Interviewer: How does the starting design, an 80-residue minibinder, sit on its target, a LytR/AlgR family response regulator transcription factor from Bacteroidota?

Target: MNLIIIEDESIAARRLKKMVQELDPAFNVIALLDSIEKSVKWLQDNPGPDLILLDIELVDGQSFEIFSQVEVQCPVIFTTAYDEYAIKAFKINSIDYLLKPIQEKELAQSLQKFRNLKKVFADKQPVQVNFEALL

Starting design: NEKLRRFRKFLRWMVSRLEKSLRETKRQIRDVERELARVGGGDEALQNRYEALILARSMITDYLRNHKIALRFVEEELAQ

Here is the predicted structure of the unmutated complex.
Amino acid sequence: MNLIIIEDESIAARRLKKMVQELDPAFNVIALLDSIEKSVKWLQDNPGPDLILLDIELVDGQSFEIFSQVEVQCPVIFTTAYDEYAIKAFKINSIDYLLKPIQEKELAQSLQKFRNLKKVFADKQPVQVNFEALL
Amino acid sequence: NEKLRRFRKFLRWMVSRLEKSLRETKRQIRDVERELARVGGGDEALQNRYEALILARSMITDYLRNHKIALRFVEEELAQ
């Protein structure tokens, strides 16, 4: 399974890559990208990955702007430094949002949810329809 | 409150994307239902696709609800 990481802090990106590979060797981290501009170019020039770990905030804007420029057909797990106010206000923790600094247990749970989702749709999708990332 | 305004922008985008995904999923469900009615329900592949779409609809509906709740809280906080 091919995964890309979109994170503007290189130390954080490399740590996340190491955590992913230690948790599940079946994941192959094929790119670390540090901006919207680089991410758009990479996605235009390469076959689509199976999963994207995506920081909400990048140096050149909010990362969801990538999706206005390219079509992405894989699940996305968002990472964020957004603090306790987001958790307090929203109660949307632990689904497909990972709070930085990323904890190994929370990453493992998100990757397991992705594997379960992929298994469900792979077993039940004989007619081609694009399920864009539900996550 | 700059963090909250940026998060509101992200949540609005996410709600819009989930709404589009839900509409598309519902459209595909209707298409599969018409096809199942036409072939009499004996097509295992088509039935498996129907079940996957029903699950996807349920998941998108739950995510959309949660994001709308979060968006409402952020909007109320910013209005103070």

Designer: These structures and binding changes are all computational predictions, not observations. On binder helix 1, Phe7, Phe10, Trp13 and Met14 cover a hydrophobic target surface including Ile56, Phe64, Phe78, Phe90 and Tyr97. Binder Arg6 and Arg17 form salt bridges with target Glu57 and Glu132. Helix 2 runs from target Lys124 and Phe121 past Leu134 to Ala89.

Interviewer: What do the first replacements, F7L and L53Q, do?

Designer: Predicted binding is about unchanged, and the starting design remains the parent sequence, the best so far, on which each trial builds. Leu7 keeps target Tyr82 but loses Ala86 and Phe90, while binder Ile69 picks up Phe90, perhaps compensating. Position 53 has no stable contact either way.

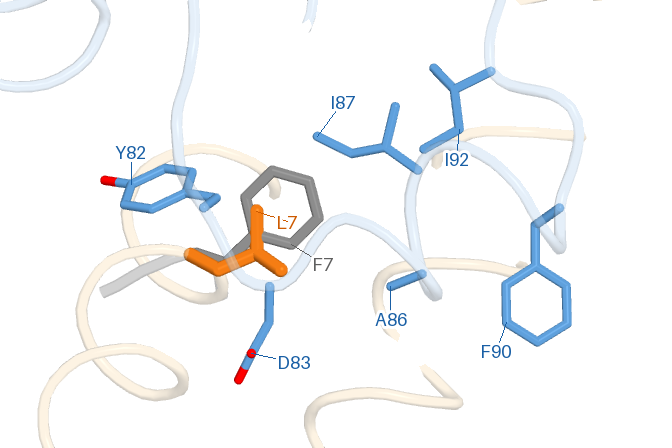
F7L beside target Tyr82, Ala86 and Phe90, with the old side chain gray, the new orange and target residues blue. These views use one predicted model apiece and draw its polar contacts as dashes; the text goes by what most predictions agree on, which may be fewer bonds.

Interviewer: And K9S with Q28Y?

Designer: They are predicted to weaken binding. Binder Lys9 lies against target Phe64, while Gln28 has no lasting partner. Serine may be too short to cover that ring, but the variant cannot be placed reliably.

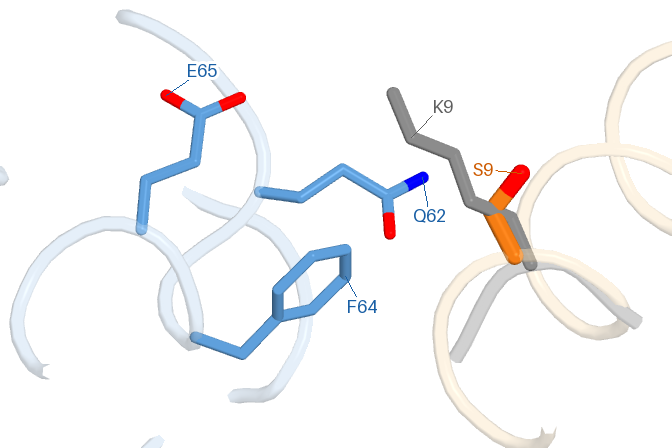
K9S beside target Gln62, Phe64 and Glu65.

Interviewer: What about R17E and A52F?

Designer: The pair is computed to be unfavorable. Its placement is uncertain, but Glu17 could repel target Glu132, which arginine attracts, and Phe52 could crowd target Phe121 and Lys124, where alanine fits.

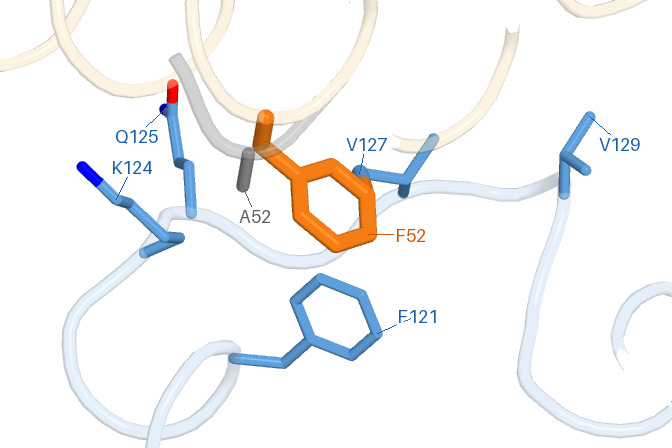
A52F beside target Phe121 and Lys124.

Interviewer: How do L55I and Y63N fare?

Designer: They are predicted to strengthen binding, and both enter the parent sequence. On helix 2, Ile55 retains target Val120. Binder Tyr63 rests on target Ile95, Leu134 and Leu135, whereas the smaller Asn63 only grazes Glu132, Ala133 and Leu135. These contacts do not explain the gain.

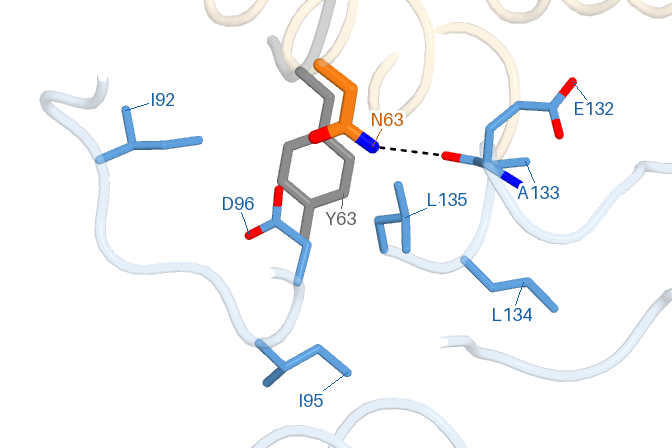
Y63N beside target Ile95, Ala133, Leu134 and Leu135.

Interviewer: And F7I with A70V?

Designer: This variant is inferior by the score. Ile7 keeps only target Tyr82, while Val70 meets target Ala89 and Phe90 as alanine does. Leu7 sheds the same contacts without an overall penalty, so branching near the backbone, in either new residue, may be the difficulty.

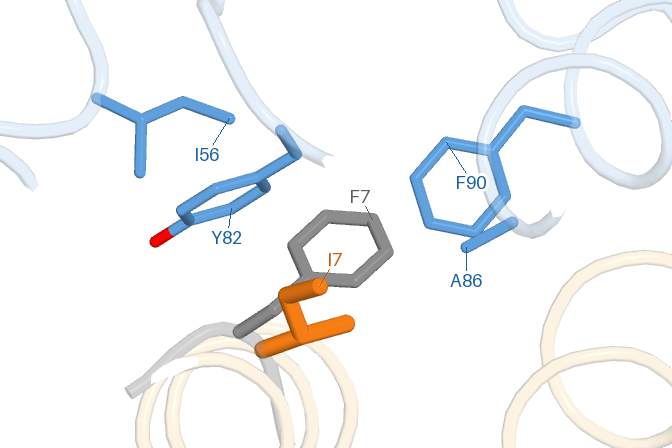
F7I beside target Tyr82, Ala86 and Phe90.

Interviewer: What happens with F7Y and L11P?

Designer: The result is expected to be a far weaker binder, with no dependable structure. Binder Leu11 only brushes target Phe90, but proline there probably disrupts helix 1. Tyr7 could also push a hydroxyl into the hydrophobic patch.

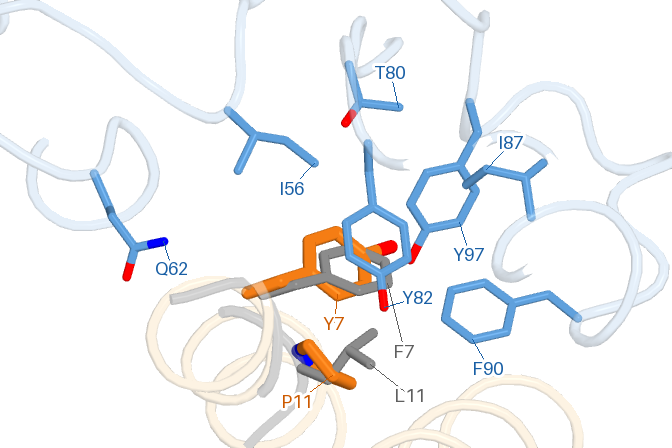
F7Y and L11P beside target Tyr82, Phe90 and Tyr97.

Interviewer: How about R17I and H67N?

Designer: Together they are computed to be unfavorable. Uncharged Ile17 gives up the salt bridge to target Glu132. Asn67 preserves histidine's hydrogen bond to target Tyr97 but no longer nestles against it. Either loss could matter.

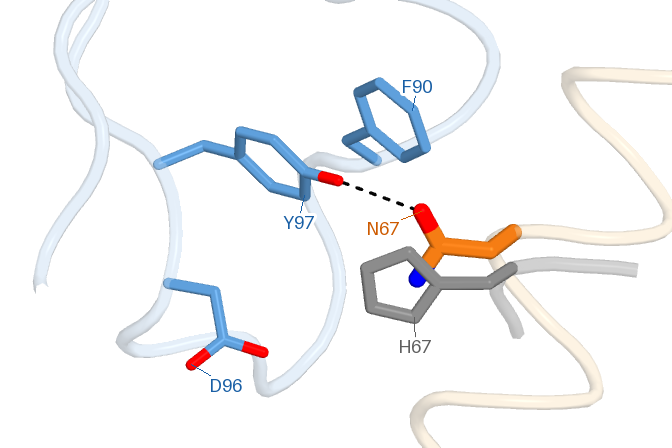
H67N beside target Phe90 and Tyr97.

Interviewer: And F10V with H67A?

Designer: These are predicted to weaken binding greatly. Binder Phe10 sits among target Ile56, Phe64, Phe78 and Tyr97. No reliable complex emerges, but valine probably underfills that pocket, and Ala67's side chain cannot hydrogen-bond to target Tyr97.

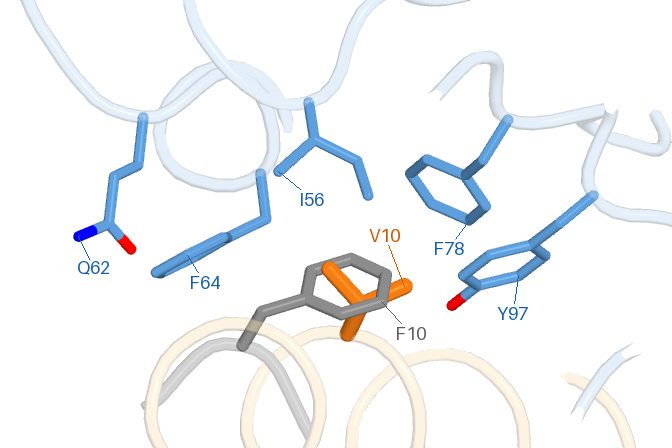
F10V among target Ile56, Phe64, Phe78 and Tyr97.

Interviewer: What do F10M and L53E give?

Designer: A design that is inferior by the score. Met10 stays in the pocket but misses target Phe78, suggesting a flexible chain fills it less well than a ring. Glu53 loosens the contact that Leu53 now has with target Val127.

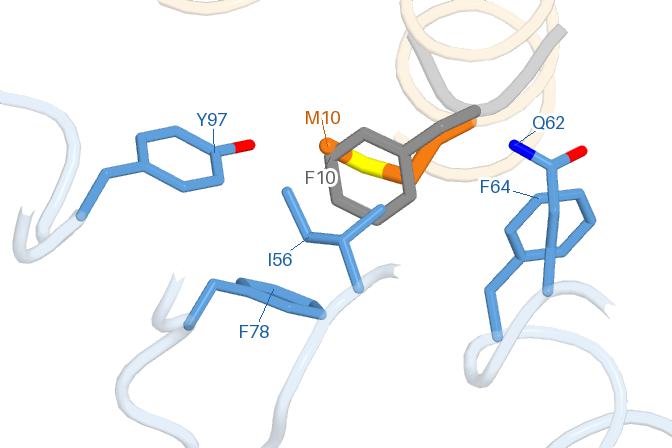
F10M among target Ile56, Phe64, Phe78 and Tyr97.

Interviewer: And the trial with F10N and I60M?

Designer: That variant is expected to be a weaker binder, and its position is unresolved. Polar Asn10 seems poorly suited to a hydrophobic pocket, and Met60 may disturb isoleucine's fit against target Ala133.

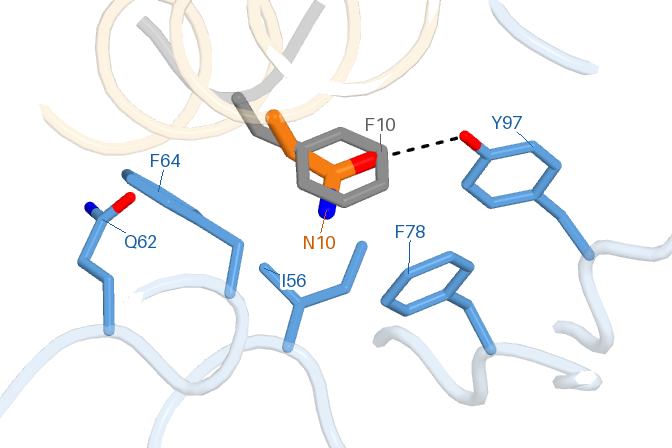
F10N among target Ile56, Phe64, Phe78 and Tyr97.

Interviewer: What about M14R and E24R?

Designer: They are computed to be favorable and join the parent sequence. Arg14 gives up methionine's contact with target Leu135 but keeps Phe78, adding a salt bridge to target Glu132 and a hydrogen bond to its backbone. Arginine's hydrocarbon stem and charged tip plausibly suit this border between nonpolar and acidic surfaces. Arg24 only skims target Glu71 and Gln128, though it may contribute.

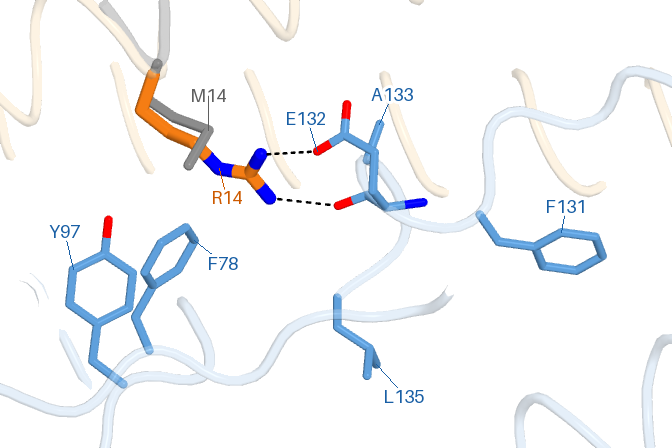
M14R beside target Phe78 and Glu132.

Interviewer: How do N63I and A70F compare?

Designer: They are far inferior by the score. In the current parent sequence, Asn63 hydrogen-bonds to the backbone of target Ala133 and Leu135; isoleucine cannot, and leans on Leu134 instead. Phe70 presses against target Ala86, Ile87 and Phe90, where its bulk may displace the binder. Binder Arg14, Ser21 and Gln28 also lose hydrogen bonds.

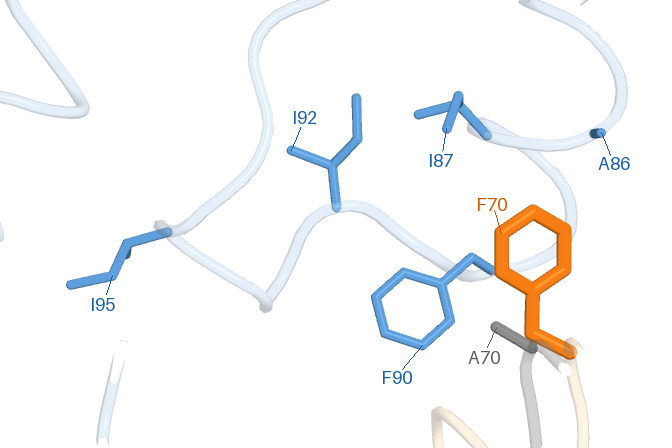
A70F beside target Ala86, Ile87 and Phe90.

Interviewer: And R14K with E51F?

Designer: This pair is predicted to weaken binding sharply. Lys14 pairs with target Asp96, leaving Phe78 and Glu132, and binder Arg17 loses its salt bridge too. Position 51 stays in marginal contact with target Lys124. Positive charge alone may therefore be insufficient at position 14.

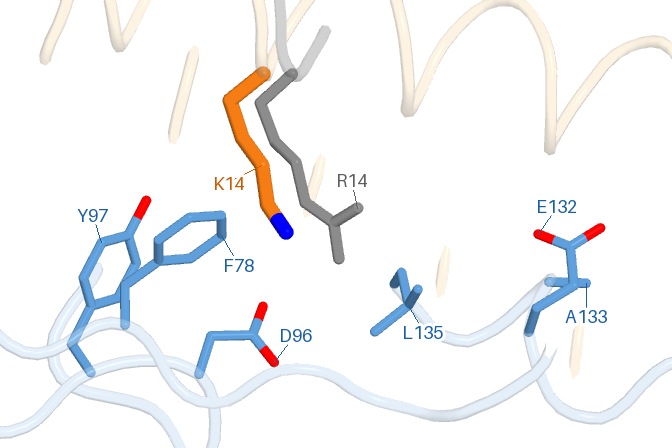
R14K beside target Phe78, Asp96 and Glu132.

Interviewer: What comes of R17K and E77L?

Designer: They are computed to be unfavorable. Binder Arg17 lies on target Phe67 and pairs with Glu132, whereas lysine, lacking arginine's flat end, scarcely reaches the glutamate. Binder Arg14 loses its hydrogen bond to that residue's backbone, and Leu77 drops a faint contact with target Tyr85.

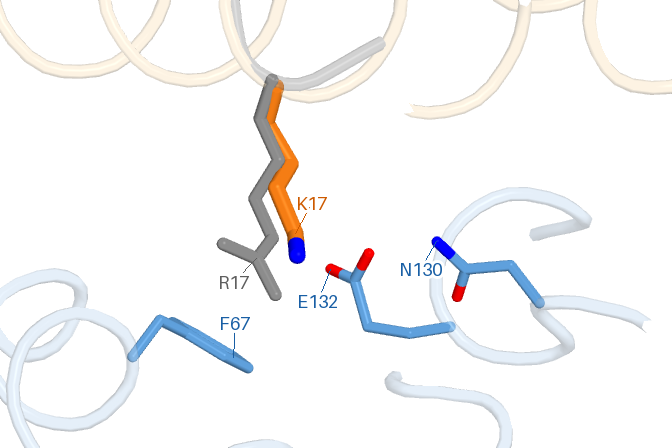
R17K beside target Phe67 and Glu132.

Interviewer: And R17H with R49Q?

Designer: This is expected to be a far stronger binder, and it becomes the parent sequence. His17 stays against target Phe67 and exchanges the Glu132 salt bridge for a hydrogen bond, so a compact polar ring seems to serve both neighbors. On helix 2, where Arg49 hardly engages, Gln49 settles against target Val127 and Gln128, hydrogen-bonding to the latter's backbone. Binder Arg24 also gains a salt bridge to target Glu71. Neither replacement can take sole credit.

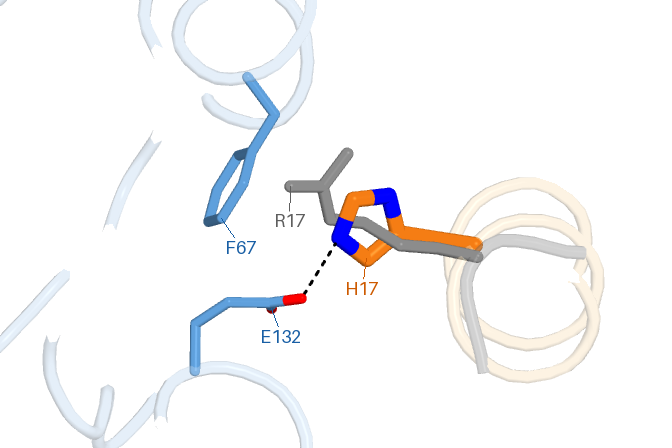
R17H beside target Phe67 and Glu132.

Interviewer: What about F10Y and H67F?

Designer: They are computed to be strongly unfavorable. Tyr10 loses target Gln62 and Tyr97, perhaps because its hydroxyl shifts the ring. Phe67 keeps target Ile95 but also loses Tyr97, having no ring nitrogen for histidine's hydrogen bond.

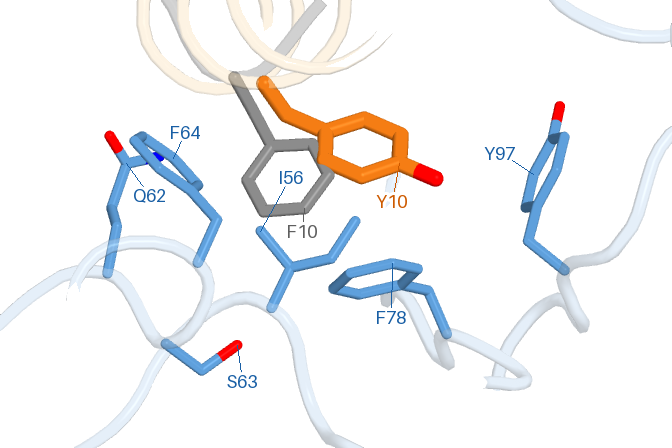
F10Y among target Ile56, Phe64, Phe78 and Tyr97.

Interviewer: How do K3M and A56S fare?

Designer: They are predicted to weaken binding. Met3 gains target Tyr82, but polar Ser56 sits more loosely than alanine against target Val129. Binder Phe7 loses target Tyr97, and binder Phe10 loses target Gln62 and Phe64, which may outweigh the new contact.

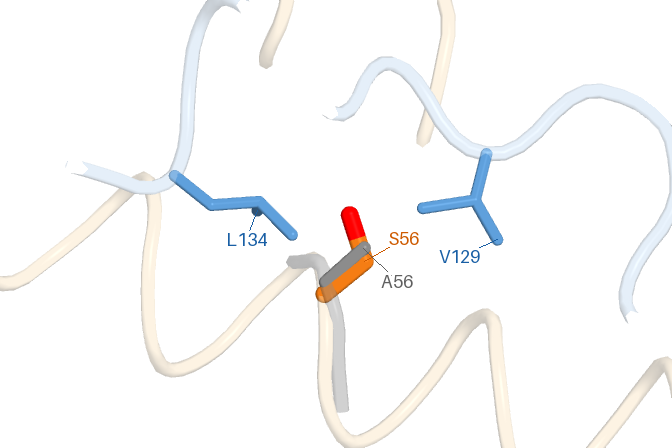
A56S beside target Val129 and Leu134.

Interviewer: Which design is best overall?

Designer: The one carrying M14R, R17H, E24R, R49Q, L55I and Y63N. It is far superior to the start by the score, and its interface is predicted with confidence.

Final design: NEKLRRFRKFLRWRVSHLEKSLRRTKRQIRDVERELARVGGGDEALQNQYEALIIARSMITDNLRNHKIALRFVEEELAQ

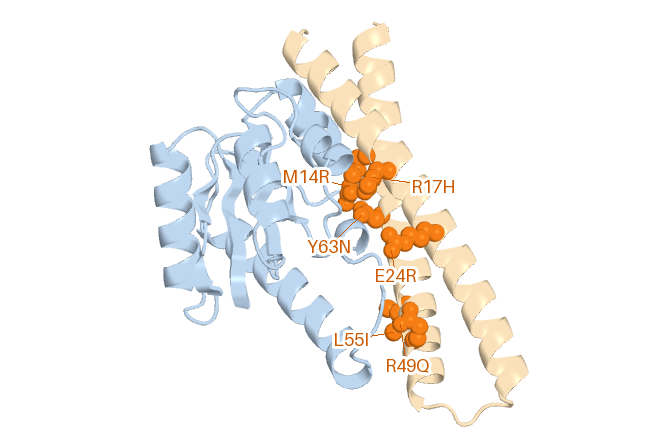
The final complex, with the target pale blue, the binder pale orange and side chains changed from the start as orange spheres.

Interviewer: What does this target want from a binder?

Designer: Replacements come in pairs here, so individual preferences are inferences. The predictions favor an aromatic core on helix 1, with Phe10 filling the pocket of target Ile56, Phe64, Phe78 and Tyr97, flanked by binder Trp13 and Phe7, where leucine appears tolerable. Beside it, they favor side chains combining surface contact with hydrogen bonding: Arg14 and His17 around target Glu132, plus Arg24 opposite target Glu71.

On helix 2, they favor small Ala52 and Ala56 and nonpolar Ile55, Met59 and Ile60 along the target surface around Phe121 and Leu134. Binder Gln49 and Asn63 supply amides for the target's loop backbone, and His67 bonds to target Tyr97.

The predictions disfavor smaller or more polar residues at binder position 10, lysine at 14 or 17, glutamate or isoleucine at 17, added bulk at 52 or 70, removing the hydrogen bonds at 63 or 67, and proline within helix 1.